Interviewer: A tryptophan sits amid the helical binding site of our target, the PTS lactose/cellobiose transporter subunit IIA from Bacillota.

The target sequence is: MSNNEYLTSISMKIIWHSGNARTKANKALDELAEHKFDRAKELMEEARNEIILAHQAQTKIIQEEASGEHYEPSLLFSHAQDTLMTIMSELNITEKLIMLFETLENKR

The starting minibinder is: SIAFEVEFELEYIDDKGSIYTAEAVILEDKKGHVRVLPDLFYEENEDADVTADDIEKGFKKFLKLLAKKILEIAKENGLDEDEIKDLLRYLSNQ

Co-folded model of the target and the binder:
């Protein structure tokens, strides 16, 4: 079983937590520009916690389909998945930037 | 193909000063199919004592405002509301 209301609910959870992660990552970049490395890392940890919640919601659908559940196609869910993947990539790059700038700062 | 497209932003600031933002696109293809693609953002007011209950209440209010805005745009542009009813129901019933 599934209905469009359940899939809509999951999609909106993915979108919500992904957007919150992006907000925190953008703030971490602002802190990085101020050379506040510990604060930037703290914000990225918070961003990762939001991504965990978004990813858990997505994984629920994937596991249910692997168990034989069938969900009708949803453009909203596709948008949610795209959003999550894009923001996961942004977090990965932001974490690398923080590490790189900290390394460069220590070599000065 | 796209026959209609509008982008909109919605901002809501709750009683604790936390900010909820939606950036969304509403699309209608040439066959009359309607899609809403929202992106949502939350920024907590770090100067206030924000609890999980505050966020839950603020989020529910924000989603209702988002539903109202989407419905307003759909009505103003003659879009098929049945195409987006599941989203509108979700947003309104949180």
């Amino acid at each position: 079983m599934s209905n469009n209301e359940y899939l809509t609910s999951i999609s909106m959870k993915i979108i919500w937590h992904s957007g919150n992660a992006r907000t925190k990552a953008n703030k971490a970049l602002d802190e990085l520009a101020e050379h506040k490395f510990d604060r930037a890392k703290e914000l990225m940890e918070e961003a990762r916690n939001e991504i965990i919640l978004a990813h858990q919601a997505q994984t629920k659908i994937i596991q249910e389909e692997a168990s034989g559940e069938h969900y009708e196609p949803s453009l909203l869910f596709s948008h949610a998945q795209d959003t999550l993947m894009t923001i996961m990539s942004e977090l990965n790059i932001t974490e690398k930037l923080i590490m790189l700038f900290e390394t460069l700062e220590n070599k000065r | 193909s796209i026959a209609f497209e509008v982008e909109f932003e919605l901002e809501y600031i709750d009683d604790k000063g936390s900010i909820y933002t939606a950036e969304a696109v509403i699309l209608e293809d040439k066959k009359g199919h309607v899609r809403v693609l929202p992106d949502l953002f939350y920024e907590e007011n770090e100067d206030a004592d924000v609890t999980a209950d505050d966020i839950e209440k603020g989020f529910k209010k924000f989603l209702k405002l988002l539903a109202k805005k989407i419905l307003e745009i759909a009505k103003e542009n003659g879009l098929d509301e049945d195409e987006i009813k599941d989203l509108l129901r979700y947003l309104s019933n949180q």

How do they meet?

Designer: The binder's third strand lies across target M12, I15, W16 and H79, while its second helix reaches T8, S9 and M12. Every structure and effect here is computed and judged at the interface, not measured. Each mutant is compared with the reference, the best design so far.

Interviewer: Take binder mutations D39→V + L40→H, in that strand. D39 hydrogen-bonds to target H79, and L40 rests against I15 and W16.

Designer: The pair is predicted to be strongly deleterious, with no reliable pose. Histidine may be too polar for that hydrophobic patch.

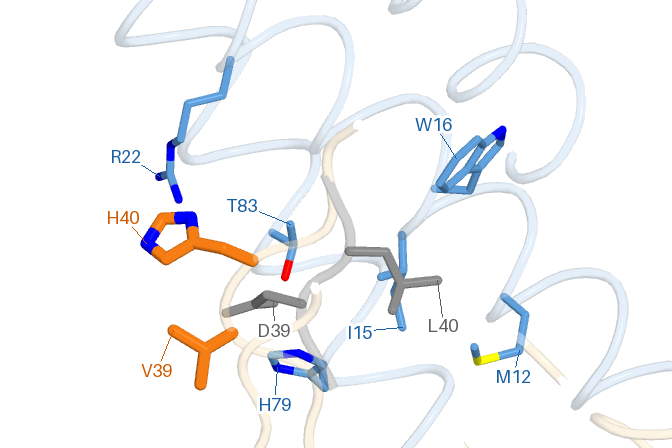
D39→V + L40→H overlaid on the reference pose near target I15, W16 and H79, with old side chains gray, new ones orange and target residues blue. In every panel, a dashed line is a polar contact in that particular model; the text counts only contacts that most of the models share.

Interviewer: What about R35→A + L40→D? R35, on the same strand, touches target L75, and L40 covers I15 and W16.

Designer: This is predicted to be strongly deleterious too. The binder's placement becomes uncertain, plausibly because burying a charge is costly.

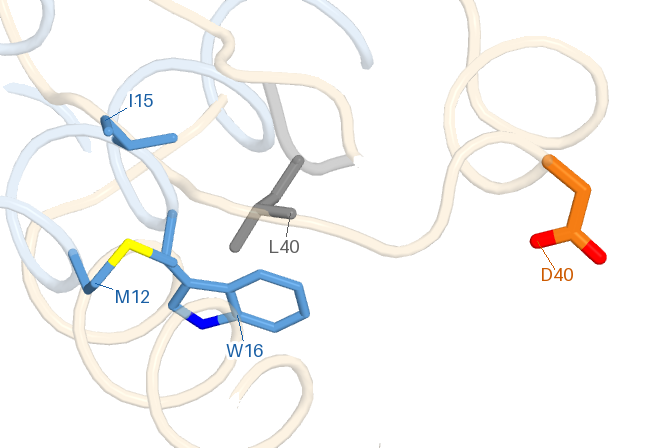
L40→D overlaid on the reference pose beside target M12, I15 and W16.

Interviewer: And D39→Q + Y90→L? D39 bonds to target H79, while Y90, in the second helix, spans T8, S9 and M12.

Designer: That mutant is predicted to be deleterious. No dependable pose emerges, so contacts cannot tell us why.

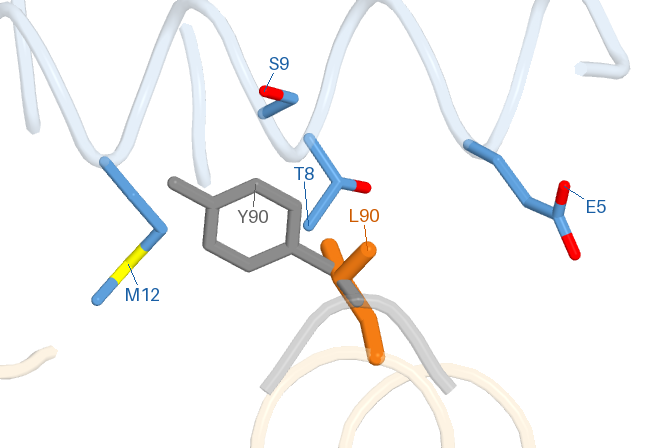
Y90→L beside target T8, S9 and M12.

Interviewer: In Y20→M + R89→N, the second strand's Y20 starts against target W16, and R89 salt-bridges to E5.

Designer: The effect is predicted to be neutral. Methionine still meets W16, while the salt bridge and binder D86's hydrogen bond to target N4 disappear, suggesting both are dispensable.

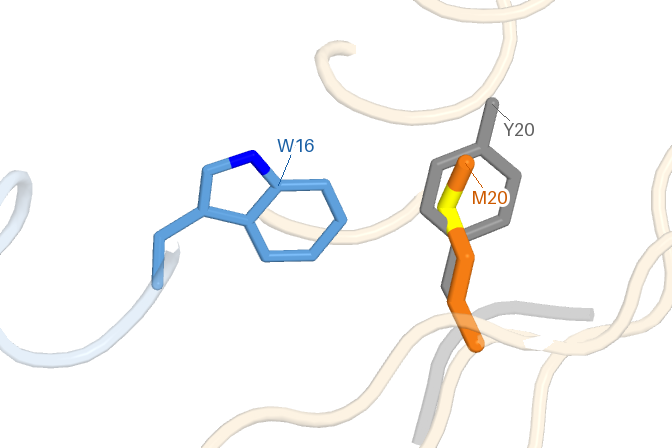
Y20→M beside target W16.

Interviewer: How about F41→Y + F59→L? The strand's F41 lies over target G19, and F59, in the first helix, touches W16.

Designer: Together they are predicted to be strongly beneficial, and this becomes the reference. Y41 still covers G19 and now also leans on R22 and hydrogen-bonds to it, while L59 keeps W16. The added hydroxyl may help, though neither mutation is tested alone.

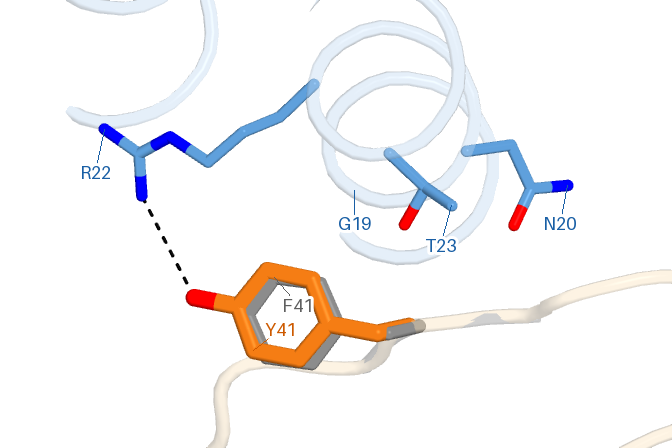
F41→Y beside target G19 and R22.

Interviewer: Consider R35→Y + L40→E. R35 touches target L75, and L40 now contacts M12, I15 and W16.

Designer: The prediction is strongly deleterious, without a trustworthy pose. Glutamate probably suits those nonpolar neighbours poorly.

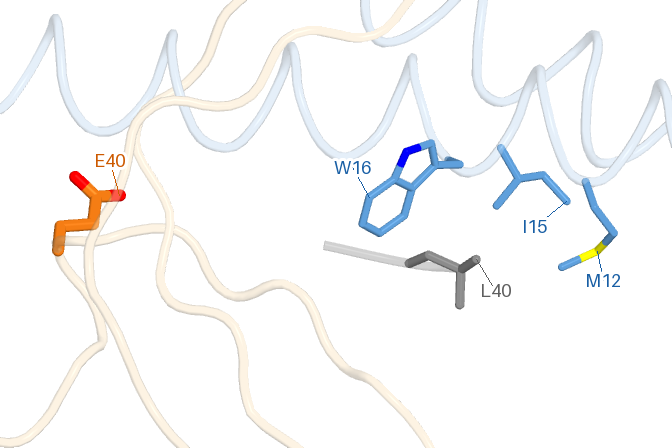
L40→E overlaid on the reference pose near target M12, I15 and W16.

Interviewer: What of P38→Q + E43→K? P38 nestles among target M12, I15 and L76, its backbone bonded to H79. E43 grazes T23 and K27.

Designer: These are predicted to be strongly deleterious, leaving the placement unresolved. Proline may supply both a compact nonpolar surface and a restrained backbone, although the charge reversal could also matter.

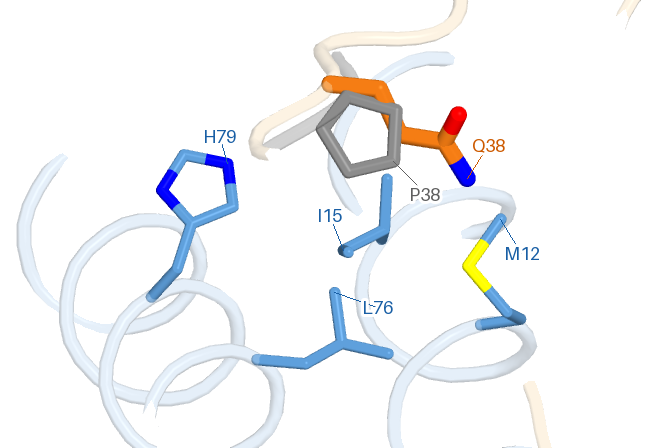
P38→Q overlaid on the reference pose among target M12, I15, L76 and H79.

Interviewer: And D39→T + Y41→W? D39 bonds to target H79, and Y41 engages G19 and R22.

Designer: The combination is predicted to be strongly deleterious. T39 only brushes I15 and H79, and W41 keeps G19 but loses R22. Perhaps the hydrogen bonds go with nothing to compensate.

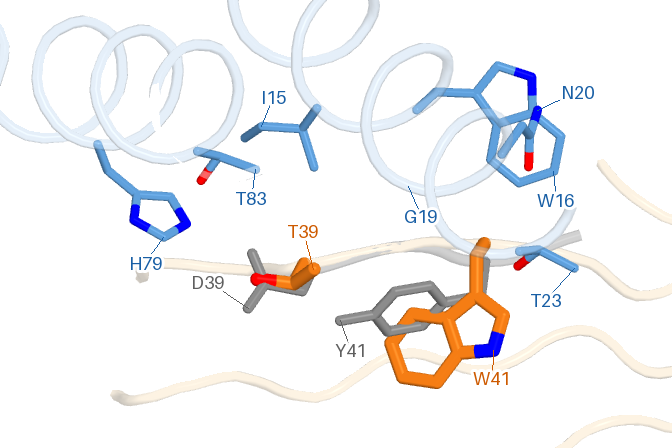
D39→T + Y41→W near target I15, G19 and H79.

Interviewer: Then D39→W + Y41→I, starting from those same contacts?

Designer: This one is predicted to be neutral. W39 lies against target H79, and I41 just reaches T23. Binder Y42 gains a backbone hydrogen bond to T23, while binder E46 loses its salt bridge to target R39. New contacts seem to offset the losses, so neither old side chain looks essential.

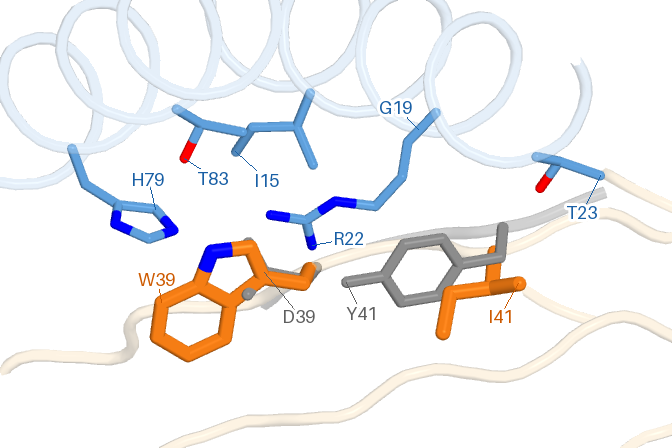
D39→W + Y41→I near target R22, T23 and H79.

Interviewer: What happens with L40→H + Y41→D? L40 covers target M12, I15 and W16, and Y41 meets G19 and R22.

Designer: It is predicted to be strongly deleterious, and no pose is convincing. Two polar replacements likely strip the strand of useful hydrophobic surface.

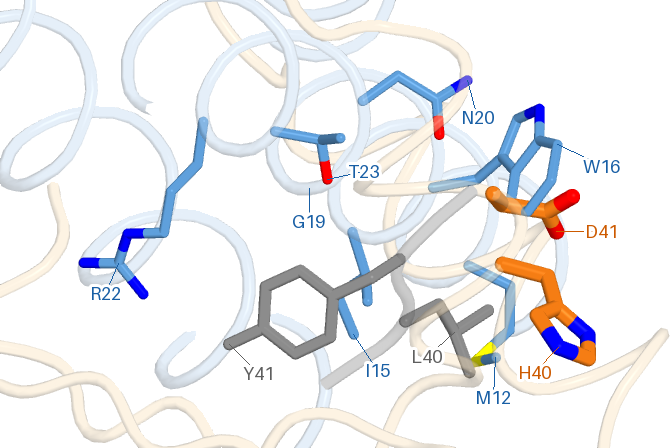
L40→H + Y41→D overlaid on the reference pose near target I15, W16, G19 and R22.

Interviewer: Take L37→V + L59→E. L37 sits against target H79, and L59 against W16.

Designer: The outcome is predicted to be deleterious. Both positions keep their partners, but W16 trades binder Y20 and Y42 for F62 and L63. A charge beside the tryptophan may disturb the surrounding packing.

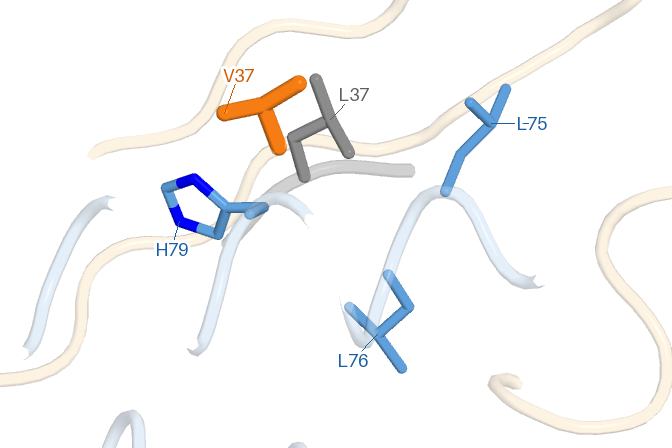
L37→V beside target L75, L76 and H79.

Interviewer: And Y42→V + D86→N? Y42 touches target W16 and bonds through its backbone to N20. D86, in the second helix, lies near the similarly charged E5.

Designer: They are predicted to be strongly deleterious, with no settled pose. Valine may be too short to reach W16, outweighing any relief of repulsion.

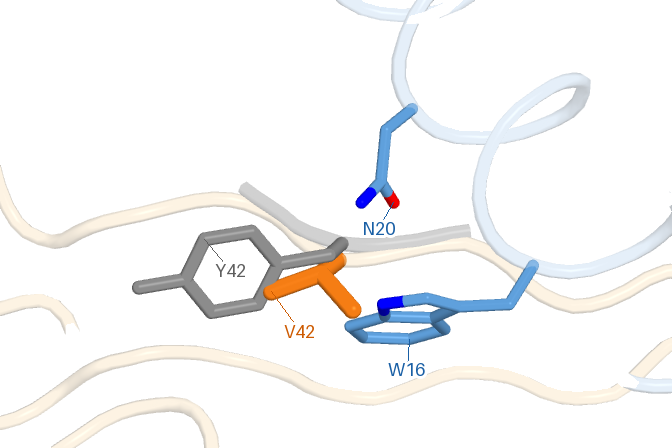
Y42→V overlaid on the reference pose beside target W16 and N20.

Interviewer: How does P38→L + D86→P fare? P38 contacts target M12, I15, L76 and H79, and D86 neighbours E5.

Designer: It is predicted to be strongly deleterious. The binder shifts, with L38 on target W16 and P86 skimming T23. Binder Y41 comes off G19 and R22, and E46 loses target R39. Removing the strand's proline or putting one in a helix could each distort the backbone.

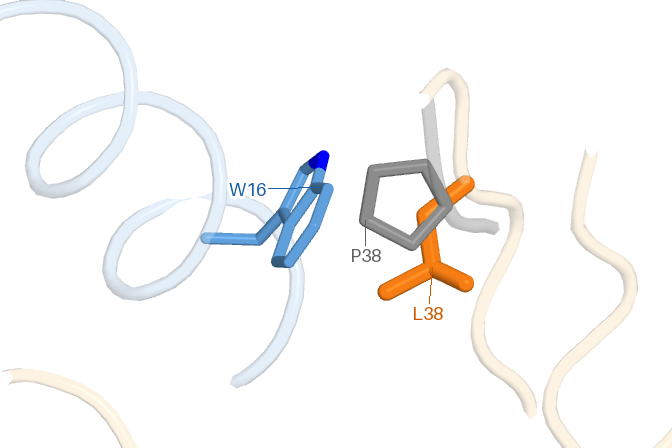
P38→L beside target W16, with the old binder overlaid on the new pose.

Interviewer: What about L37→Y + R89→Y? L37 touches target H79, and R89 pairs with E5.

Designer: This mutant is predicted to be strongly deleterious. It docks differently, and neither tyrosine holds a lasting contact. Position 37 may lack room for a ring.

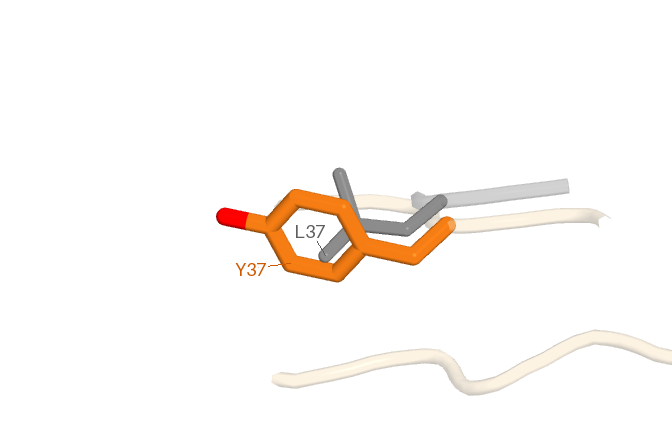
L37→Y with the old binder overlaid on the new pose and no target residue near enough to draw.

Interviewer: Consider R35→M + L40→E, where R35 meets target L75 and L40 meets M12, I15 and W16.

Designer: The result is predicted to be strongly deleterious, with an uncertain pose. Acidic residues at 40 fare badly with each partner tried at 35, which points toward the lost leucine.

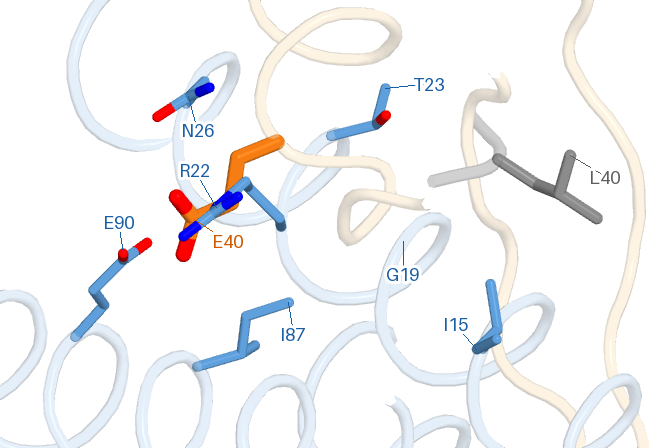
L40→E overlaid on the reference pose, with target I15, G19, R22 and T23.

Interviewer: And Y42→R + I55→V? Y42 contacts target W16 and N20, and I55, in the first helix, grazes W16.

Designer: These are predicted to be neutral. R42 keeps both contacts and adds a backbone bond to target T23, while V55 has no stable partner. Binder L37 gains target L75, but Y41 loses R22. Arginine's long stem can apparently stand in for the ring.

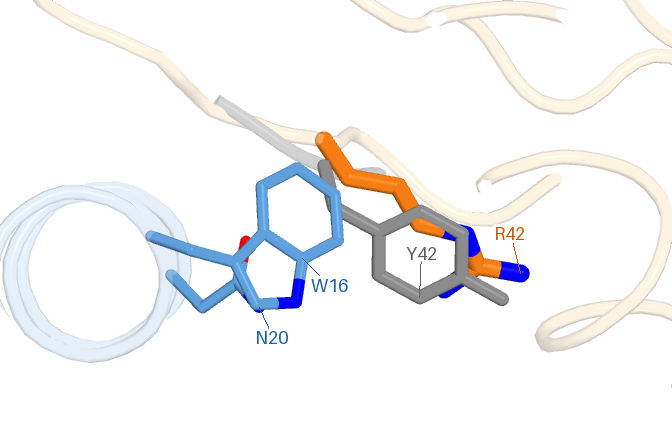
Y42→R beside target W16 and N20.

Interviewer: What of R35→E + L87→F? R35 touches target L75, and L87, in the second helix, touches M12.

Designer: The pair is predicted to be beneficial and becomes the reference. E35 keeps L75, and F87 spans T8, M12 and L76. Binder L37 gains target L75 and D39 gains a hydrogen bond to T83, though R89 loses its bridge to E5. The larger ring plausibly fills this patch better, but E35 may contribute.

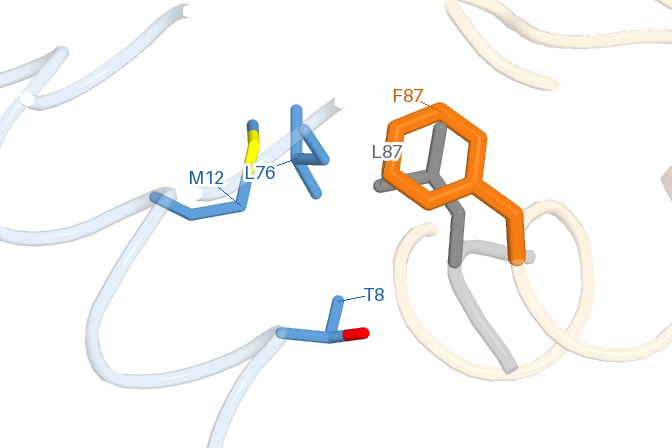
L87→F beside target T8, M12 and L76.

Interviewer: How about L40→F + L59→F? L40 now rests on target I15 and W16, and L59 on W16.

Designer: That is predicted to be deleterious. Both keep their contacts and F40 adds M12, but binder Y41 leaves target G19 and Y42 loses its backbone bond to N20. The extra bulk may lift the strand.

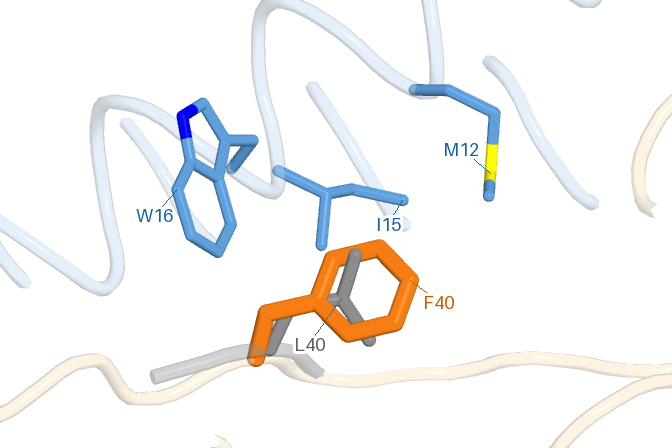
L40→F beside target M12, I15 and W16.

Interviewer: Which design comes out best?

Designer: The one carrying R35→E + F41→Y + F59→L + L87→F, a set predicted to be strongly beneficial relative to the start.

Its sequence is: SIAFEVEFELEYIDDKGSIYTAEAVILEDKKGHVEVLPDLYYEENEDADVTADDIEKGLKKFLKLLAKKILEIAKENGLDEDEIKDFLRYLSNQ

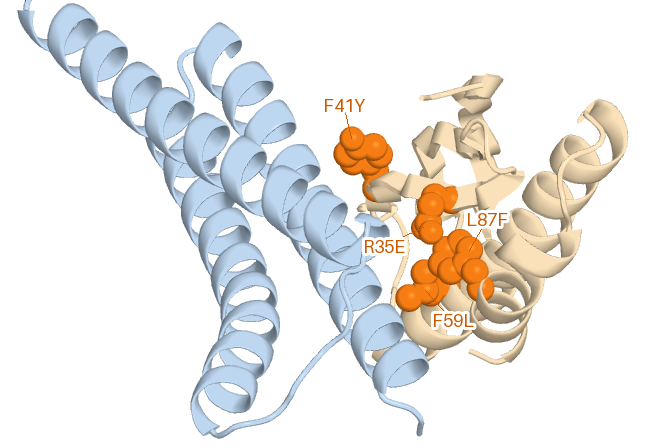
The final complex, with the target pale blue, the binder pale orange and side chains that differ from the start as orange spheres.

Interviewer: So what does this target want from a binder?

Designer: The mutations come in pairs, so preferences at single positions are inferences. The predictions favor a closely fitted hydrophobic strand, with binder L37 on target L75 and H79, and P38 and L40 over M12, I15 and W16. Around W16 they favor leucine at binder position 59 and a long side chain at 42, and accept methionine at 20. Aromatic rings at 87 and 90 suit the patch around target T8 and M12.

They also favor hydrogen bonds from binder D39 to target H79 and T83 and from Y41 to R22, although W39 with I41 does about as well where tried. The salt bridge to target E5 looks optional. They argue against polar or charged residues at binder position 40, a charge at 59, phenylalanines at both 40 and 59, a ring at 37, a short residue at 42, and replacing the proline at 38.